# Minibinder design review: DUF2190 family protein

The target is a DUF2190 family protein from unclassified Ignavibacteria.

Target sequence: MSISNKTYQPVQLVTIKANEDLPAFRFVNYSGNLCQTETLALGVTEVDWKDGDYASVVTLGTIIVETDSAIDVGVPVTSSDQGKAMAASGTVPVNGVALDACSGAGFIRIKLVP

Starting binder sequence: HHSIRDRLEELLREHFGDDPDARAQLGRLAALAERADIDDDFIEQLARRIVRAFADPSYDEEAVFRKLMDIVRELRQ

Modelled complex:
């Protein structure tokens, strides 16, 4: 699987009913919504889903996630607004660990944390 | 006249039932099939895995796979 010259490997997919429109490469919570800032994710979407769809969410392996801030390789990653990704600091849920760096808004691979 | 989406829905009802997991994986396949940067072999292997995993076993698996791939090929055009 690739996007913007990045390859990722989904290992486990979980079906959840989307409770709103879910854009690709966003953190989704256990309620079928985009994650809010510093919340624990079920996983990451691989494609767009519409409100009410049975969405396929990547829950294990590597996946691309959209970012809204600078992240360095190897940094723990948490959710930001609208299910985007940001570097985790302090005592917040960790949804993955960065495999790529970004200088701000962009797309990086992460290793998902079970 | 049937849209590609309608044909996929008909195939789902006929061969996959109303299984949420099958719906999620067929939806995933359809979305990935529309992307030009996804390898044809990957799409084909994914389609075969979905049919094997979720299709009603009373139907011929190869026949269901061919029907699905007809739809997938149209999505990729």

All structures and binding effects here are computed, not measured, and may be mistaken.

## 1. Ala31→Gly

Ala31, on the binder's second helix, rests against target Val47. According to the prediction, Ala31→Gly makes the binder better at holding the target. Gly31 only grazes Val47, and binder Leu32 loses its contact with target Glu46. Removing the methyl group may let the helix settle more comfortably, but no new contact explains the gain. The swap is carried forward.

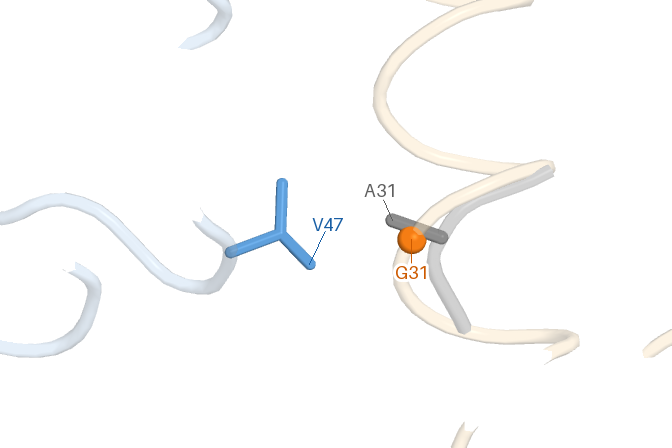
Ala31→Gly beside target Val47, with the old side chain in gray, the new residue in orange and the target's in blue. Dashes in these pictures mark polar contacts in a single prediction; only those that persist from model to model count as bonds in the text.

## 2. Asp21→Glu + Arg23→Phe + Gln25→Asn + Arg35→Leu

Binder Asp21 and Gln25 hydrogen-bond to target Thr15 and Ser56, while Arg23 and Arg35 lie against target Tyr54 and Phe25, respectively. If these swaps are made, the binder is expected to bind far worse than the best design so far. No reliable pose emerges, and the mutant is dropped. Changing the length of both hydrogen-bonding side chains may misalign them, though the lost arginines could matter as much.

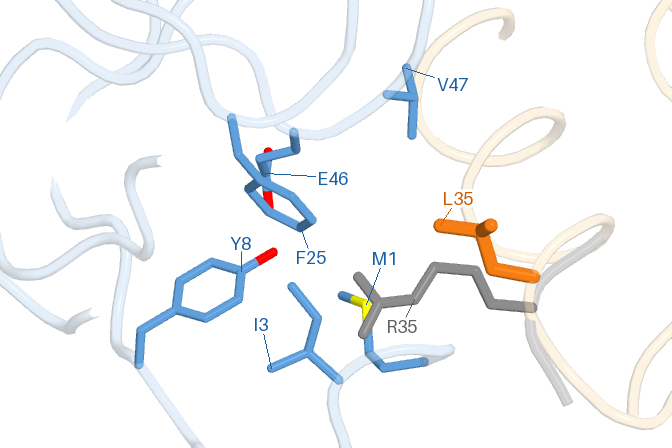
Arg35→Leu with nearby target residues, including Tyr8, Phe25 and Val47.

## 3. Gln45→Met

Gln45, on the binder's third helix, has no lasting contact with the target. With Gln45→Met, the binder ends up binding far worse in the model. Its placement becomes uncertain, and Gln45 stays. The contacts do not explain this loss.

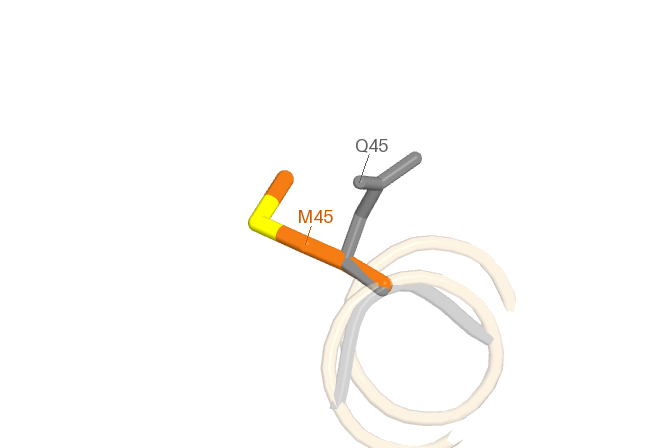
Gln45→Met laid onto the earlier pose, with no target residue close enough to draw.

## 4. Asp19→Asn

Binder Asp19 sits in the loop before helix 2 and makes no steady contact with the target. The prediction is that Asp19→Asn makes the binder better at holding the target. Asn19 gains no target partner, so the benefit is probably indirect, perhaps from removing a negative charge near the interface while keeping the side chain's shape. Asn19 joins Gly31 in the best design so far.

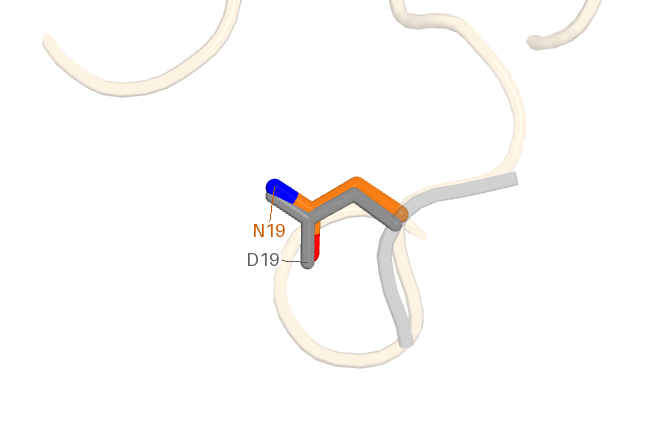
Asp19→Asn, with no target residue near enough to show.

## 5. Ala24→Val

On helix 2, binder Ala24 nestles among target Thr15, Tyr54 and Ser56. If Ala24→Val is made, the binder is predicted to bind far worse. Valine still meets Tyr54 and Ser56 but not Thr15. Binder Pro20 and Arg23 leave target Tyr54 and binder Asp21 loses its hydrogen bond, while binder Arg35 and Phe42 pick up target Phe25 and Tyr8. The branched side chain seems too bulky here, levering the start of the helix away. Ala24 stays.

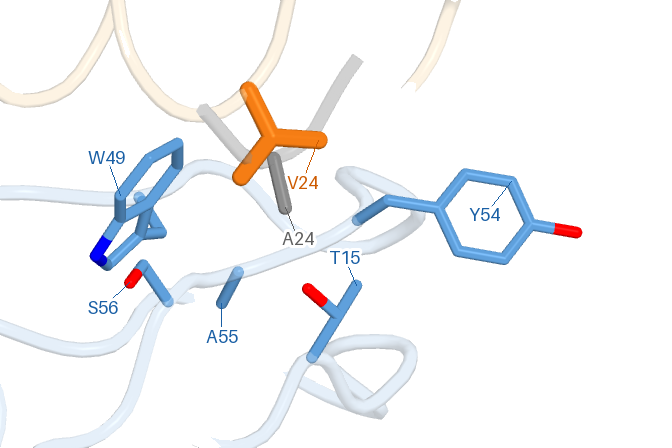
Ala24→Val among target Thr15, Trp49, Tyr54, Ala55 and Ser56.

## 6. Pro20→Leu + Asp21→Pro + Arg28→Lys + Leu32→Ile

Binder Pro20, Asp21 and Leu32 meet target Tyr54, Thr15 and Val47, respectively. Binder Arg28 lies across target Leu13, Trp49 and Ser56 and forms a salt bridge with Glu46. With these swaps, modelled binding ends up far weaker. The mutant has no dependable pose and is discarded. Lysine keeps the charge but lacks arginine's flat guanidinium group, and proline cannot replace Asp21's hydrogen bond; either could contribute.

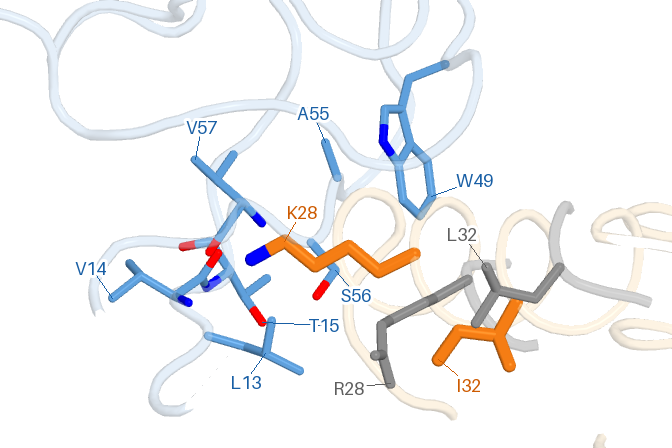
Arg28→Lys + Leu32→Ile laid onto the earlier pose, near target Leu13, Trp49 and Ser56.

## 7. Gly27→Ala + Arg28→Asn + Leu32→Phe + Asp37→Glu

Binder Gly27 skims target Val47 and Trp49, Arg28 pairs with target Glu46, Leu32 touches target Val47, and loop residue Asp37 meets target Ser4. According to the prediction, these swaps make the binder far worse at holding the target. No clear binding mode remains, and none is kept. Short, neutral asparagine cannot form the salt bridge, a plausible cause that this mutant does not isolate.

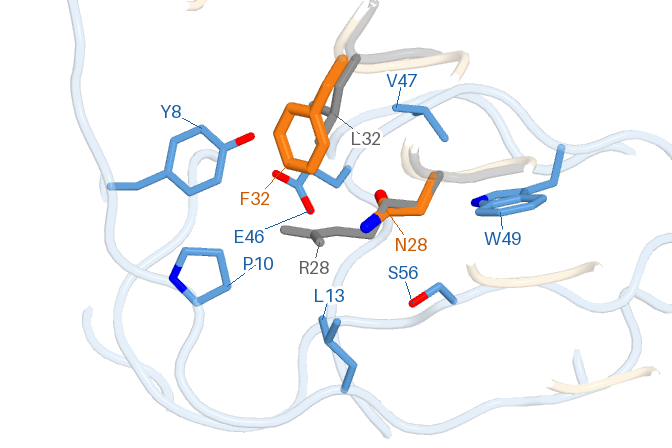
Arg28→Asn + Leu32→Phe overlaid on the earlier pose, with target Leu13, Glu46, Val47 and Trp49.

## 8. Pro20→Ser + Gln25→Met + Gly31→Ser + Asp37→Gly

Binder Pro20 and Asp37 touch target Tyr54 and Ser4, Gln25 hydrogen-bonds to target Ser56, and Gly31 brushes target Val47. If all four are swapped, the binder is expected to bind far worse. The model cannot place this mutant with confidence, and it is set aside. Methionine lacks glutamine's hydrogen-bonding amide, and losing Pro20 may loosen the start of the helix, but the effects cannot be separated.

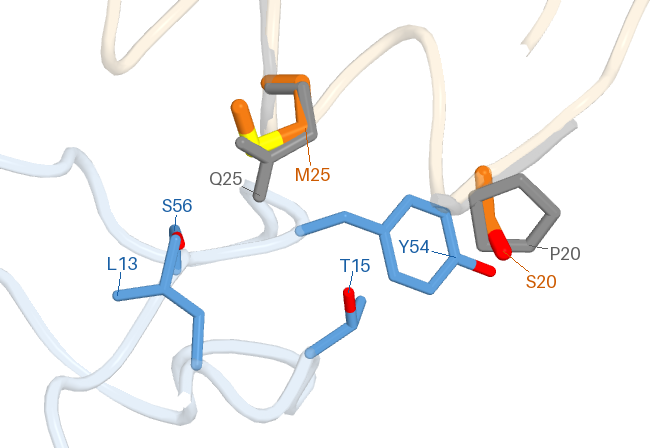
Gln25→Met + Pro20→Ser on the earlier pose, with target Leu13, Thr15, Tyr54 and Ser56.

## 9. Arg23→His + Leu32→Phe + Arg49→Asp + Tyr59→Ser

Binder Arg23 leans on target Tyr54 and Leu32 on target Val47. Binder Arg49, in helix 3, and Tyr59, in a loop, have no regular target partner. With these swaps, the binder ends up binding better in the prediction. His23 keeps Tyr54, Phe32 reaches target Glu46 as well as Val47, and the other two stay out of the interface. The broader ring might help, but no single swap can take the credit. All four are carried forward.

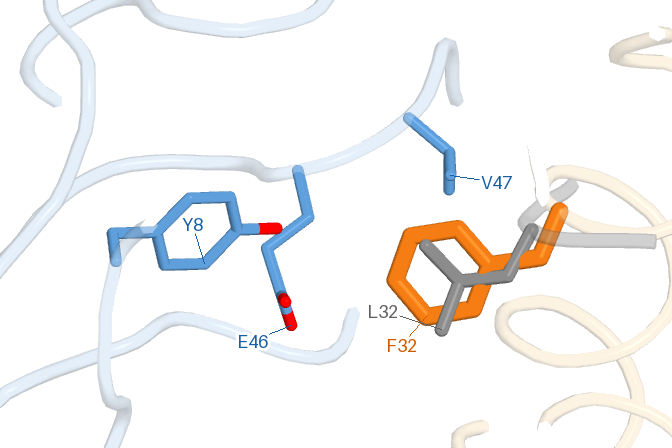
Leu32→Phe beside target Tyr8, Glu46 and Val47.

## 10. Asp37→Glu

In the best design so far, binder Asp37 only brushes target Ser4. According to the prediction, Asp37→Glu makes the binder no better or worse at holding the target. Glu37 grazes target Ile3 instead. Trading one faint contact for another at the same charge probably changes little, and Asp37 is retained.

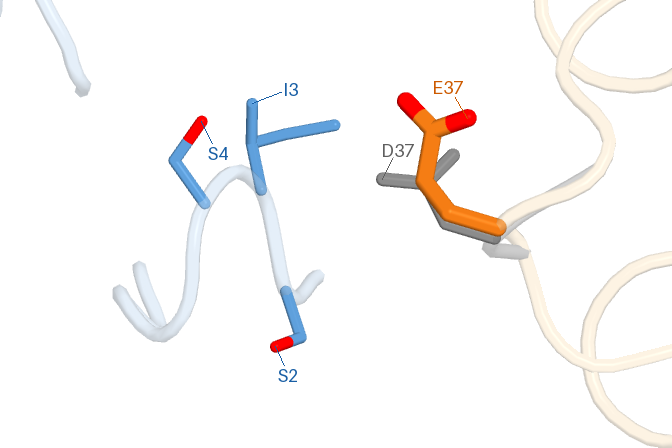
Asp37→Glu near target Ser2, Ile3 and Ser4.

## 11. Ala36→Pro

Binder Ala36, in the loop after helix 2, has no persistent target contact. If Ala36→Pro is made, the binder is predicted to bind about equally well. Pro36 finds no partner either, and the loop apparently accepts its more restricted backbone. Ala36 stays.

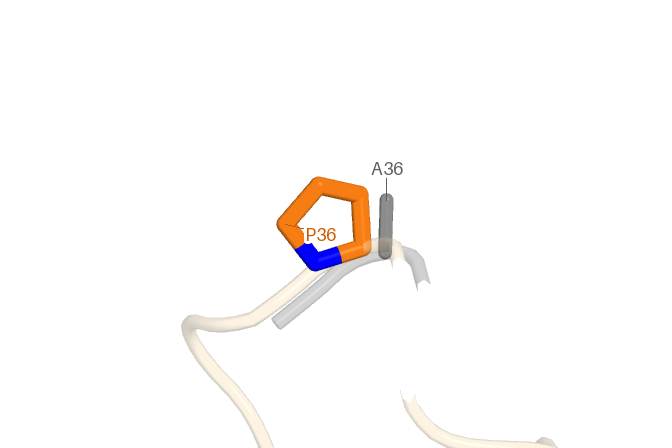
Ala36→Pro, with no target residue close enough to appear.

## 12. Pro20→Ala + Asp21→Gly + Phe32→Met + Arg35→Lys

Binder Pro20 and Asp21 engage target Tyr54 and Thr15, Phe32 covers target Glu46 and Val47, and Arg35 rests on target Phe25. As for this combination, computed binding ends up far worse. It yields no trustworthy pose and is dropped. Alanine and glycine may make the start of the helix too flexible while removing a hydrogen bond, although the other swaps could share the blame.

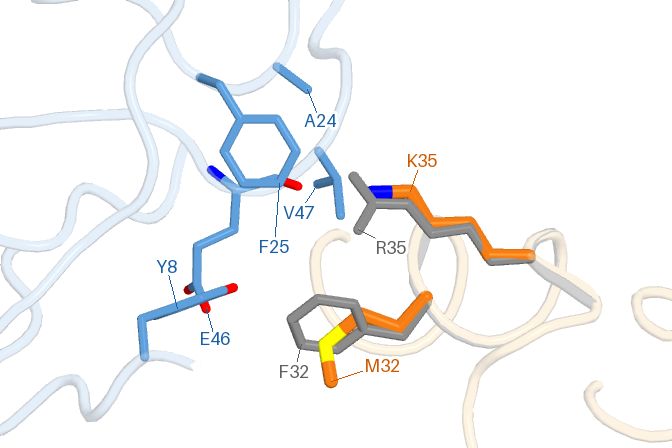
Phe32→Met + Arg35→Lys laid onto the earlier pose, near target Tyr8, Phe25, Glu46 and Val47.

## 13. Glu9→Lys

Glu9, on the binder's first helix, lies outside the interface. By the prediction, Glu9→Lys leaves the binder about as good at holding the target. Lys9 also has no steady contact, which likely explains why the charge reversal is tolerated. The swap is not kept.

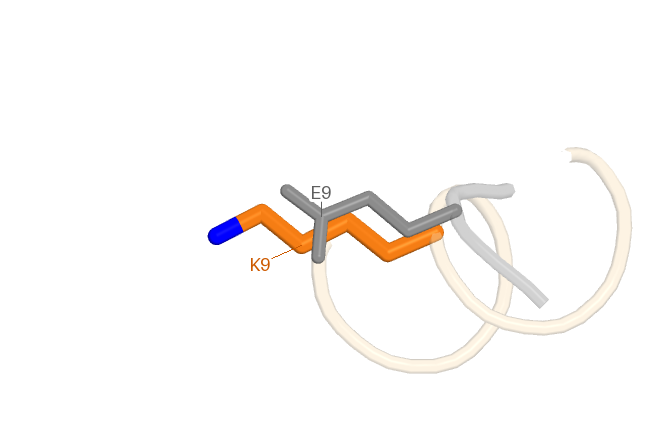
Glu9→Lys, with no target residue in drawing range.

## 14. Pro20→Glu + Arg28→Val + Arg35→Leu + Asp37→Ser

Binder Pro20 and Arg35 touch target Tyr54 and Phe25, Asp37 skims target Ser4, and Arg28 spans target Leu13, Glu46, Trp49 and Ser56. If these swaps are made, the binder is expected to bind far worse. Its position on the target is unresolved, and the mutant is rejected. Valine has neither arginine's reach nor its charge and suits helices less well, making it one suspect among the four.

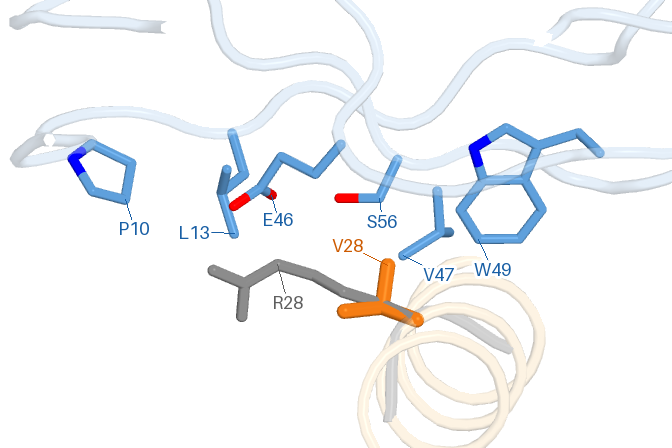
Arg28→Val on the earlier pose, with target Leu13, Glu46, Trp49 and Ser56.

## 15. His23→Arg

Binder His23 sits against target Tyr54, and this swap restores the starting residue. With His23→Arg, predicted binding ends up about as before. Arginine touches the same ring, suggesting that either flat-ended side chain serves and that histidine alone does not account for mutant 9's gain. His23 remains.

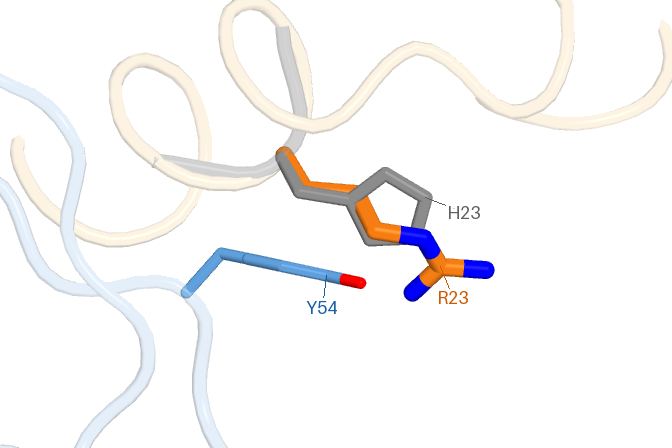
His23→Arg next to target Tyr54.

## 16. Ala24→Tyr + Arg28→Tyr + Gly31→Met + Asp37→Tyr

Binder Ala24 fits against target Thr15, Tyr54 and Ser56, Arg28 bridges to target Glu46, and Gly31 and Asp37 lightly touch target Val47 and Ser4. According to the prediction, these swaps make the binder far worse at holding the target. No convincing complex forms, and none is adopted. Tyrosine probably crowds position 24, where even valine seems too large, but the lost charge and other added bulk may also count.

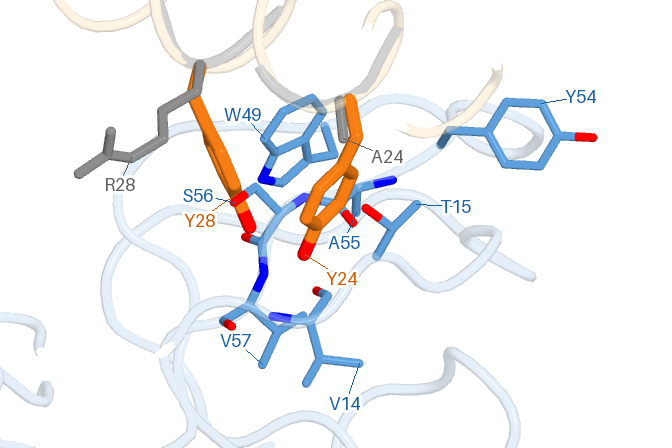
Arg28→Tyr + Ala24→Tyr overlaid on the earlier pose, with target Thr15, Trp49, Tyr54 and Ser56.

## 17. Gln25→Arg + Arg28→Ala + Phe32→Gln + Asp37→Lys

Binder Gln25 hydrogen-bonds to target Ser56, Arg28 and Phe32 cover the patch around target Glu46, and Asp37 grazes target Ser4. If all four are replaced, the binder is predicted to bind far worse. The pose is unreliable, and the mutant is dropped. Losing Arg28's packing and salt bridge is a possible cause, and in this combination an arginine at position 25 does not appear to compensate.

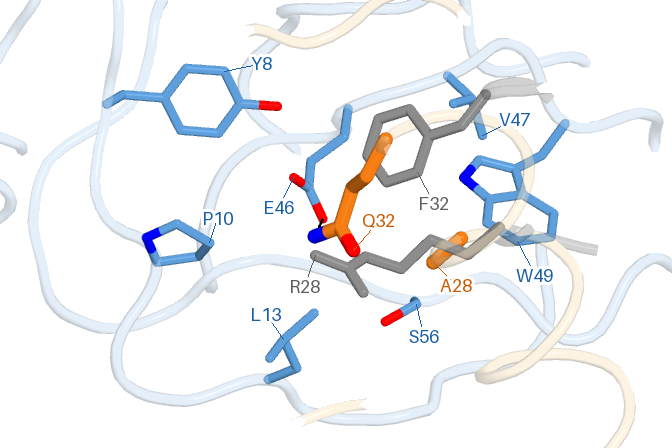
Arg28→Ala + Phe32→Gln near target Leu13, Glu46, Val47 and Trp49.

## 18. Phe32→Leu

Binder Phe32 lies over target Glu46 and Val47. As for returning it to leucine, the binder ends up binding about as well in the model. Leu32 touches both residues, and binder Arg35 gains a hydrogen bond to target Tyr8. The aromatic ring thus seems dispensable, and mutant 9's gain may come from its two more distant swaps or from a combination. Phe32 is retained.

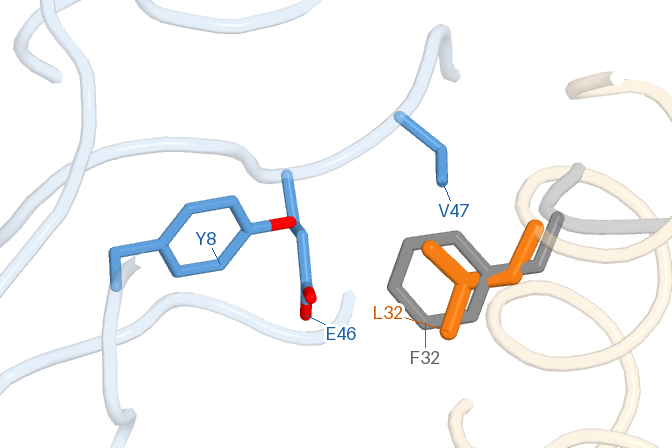
Phe32→Leu beside target Tyr8, Glu46 and Val47.

## 19. Phe32→Pro

Binder Phe32 makes its contacts with target Glu46 and Val47 from late in helix 2. According to the prediction, Phe32→Pro makes the binder far worse at holding the target. No settled pose is found, and the swap is discarded. Proline lacks the backbone amide hydrogen that a helix needs here, so it probably distorts the binding helix.

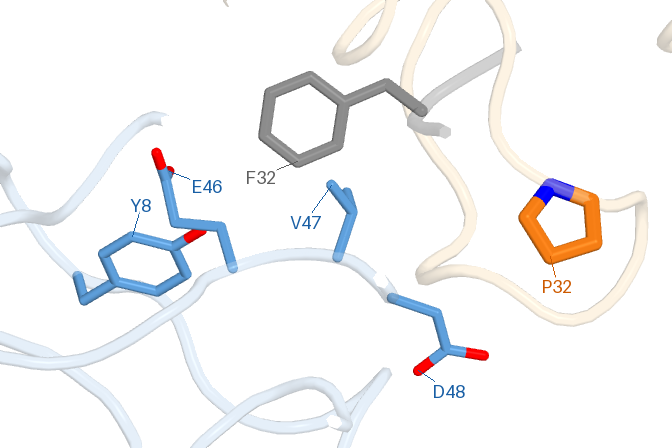
Phe32→Pro laid onto the earlier pose, with target Tyr8, Glu46, Val47 and Asp48.

## The best design and what the target wants

The best design overall is mutant 9, which carries Asp19→Asn + Arg23→His + Ala31→Gly + Leu32→Phe + Arg49→Asp + Tyr59→Ser. It is predicted to bind far better than the starting design, with a confidently modelled interface.

Final binder sequence: HHSIRDRLEELLREHFGDNPDAHAQLGRLAGFAERADIDDDFIEQLARDIVRAFADPSSDEEAVFRKLMDIVRELRQ

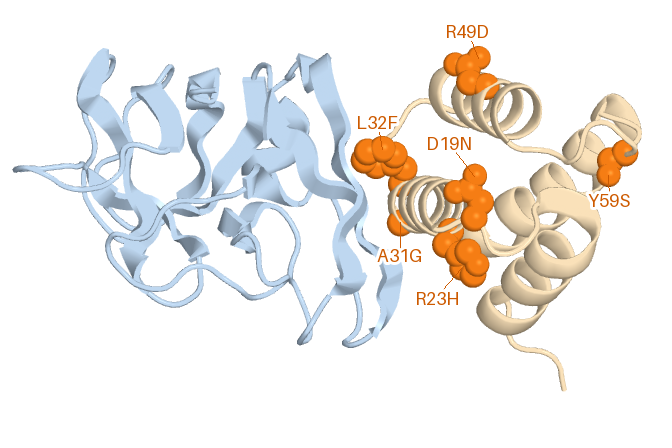
The whole final complex, with the target in pale blue, the binder in pale orange and side chains that differ from the start as orange spheres.

The predictions favor an interface carried by binder helix 2. Position 24 wants a small residue, alanine, against target Thr15, Tyr54 and Ser56. Position 28 appears to want arginine, which lies over target Leu13, Trp49 and Ser56 while pairing with Glu46. Around these, binder Pro20 meets target Tyr54, Asp21 and Gln25 hydrogen-bond to target Thr15 and Ser56, and Arg35 rests on target Phe25. Every mutant replacing Arg28 or one of those four is predicted to bind far worse, though none is changed alone.

The predictions also prefer glycine to alanine at binder position 31 and asparagine to aspartate at 19. They accept histidine or arginine at 23, and hydrophobic leucine or phenylalanine at 32. They argue against bulk at 24, proline at 32, replacing several of the main contacts at once, and methionine at 45, even though that position lies outside the modelled interface.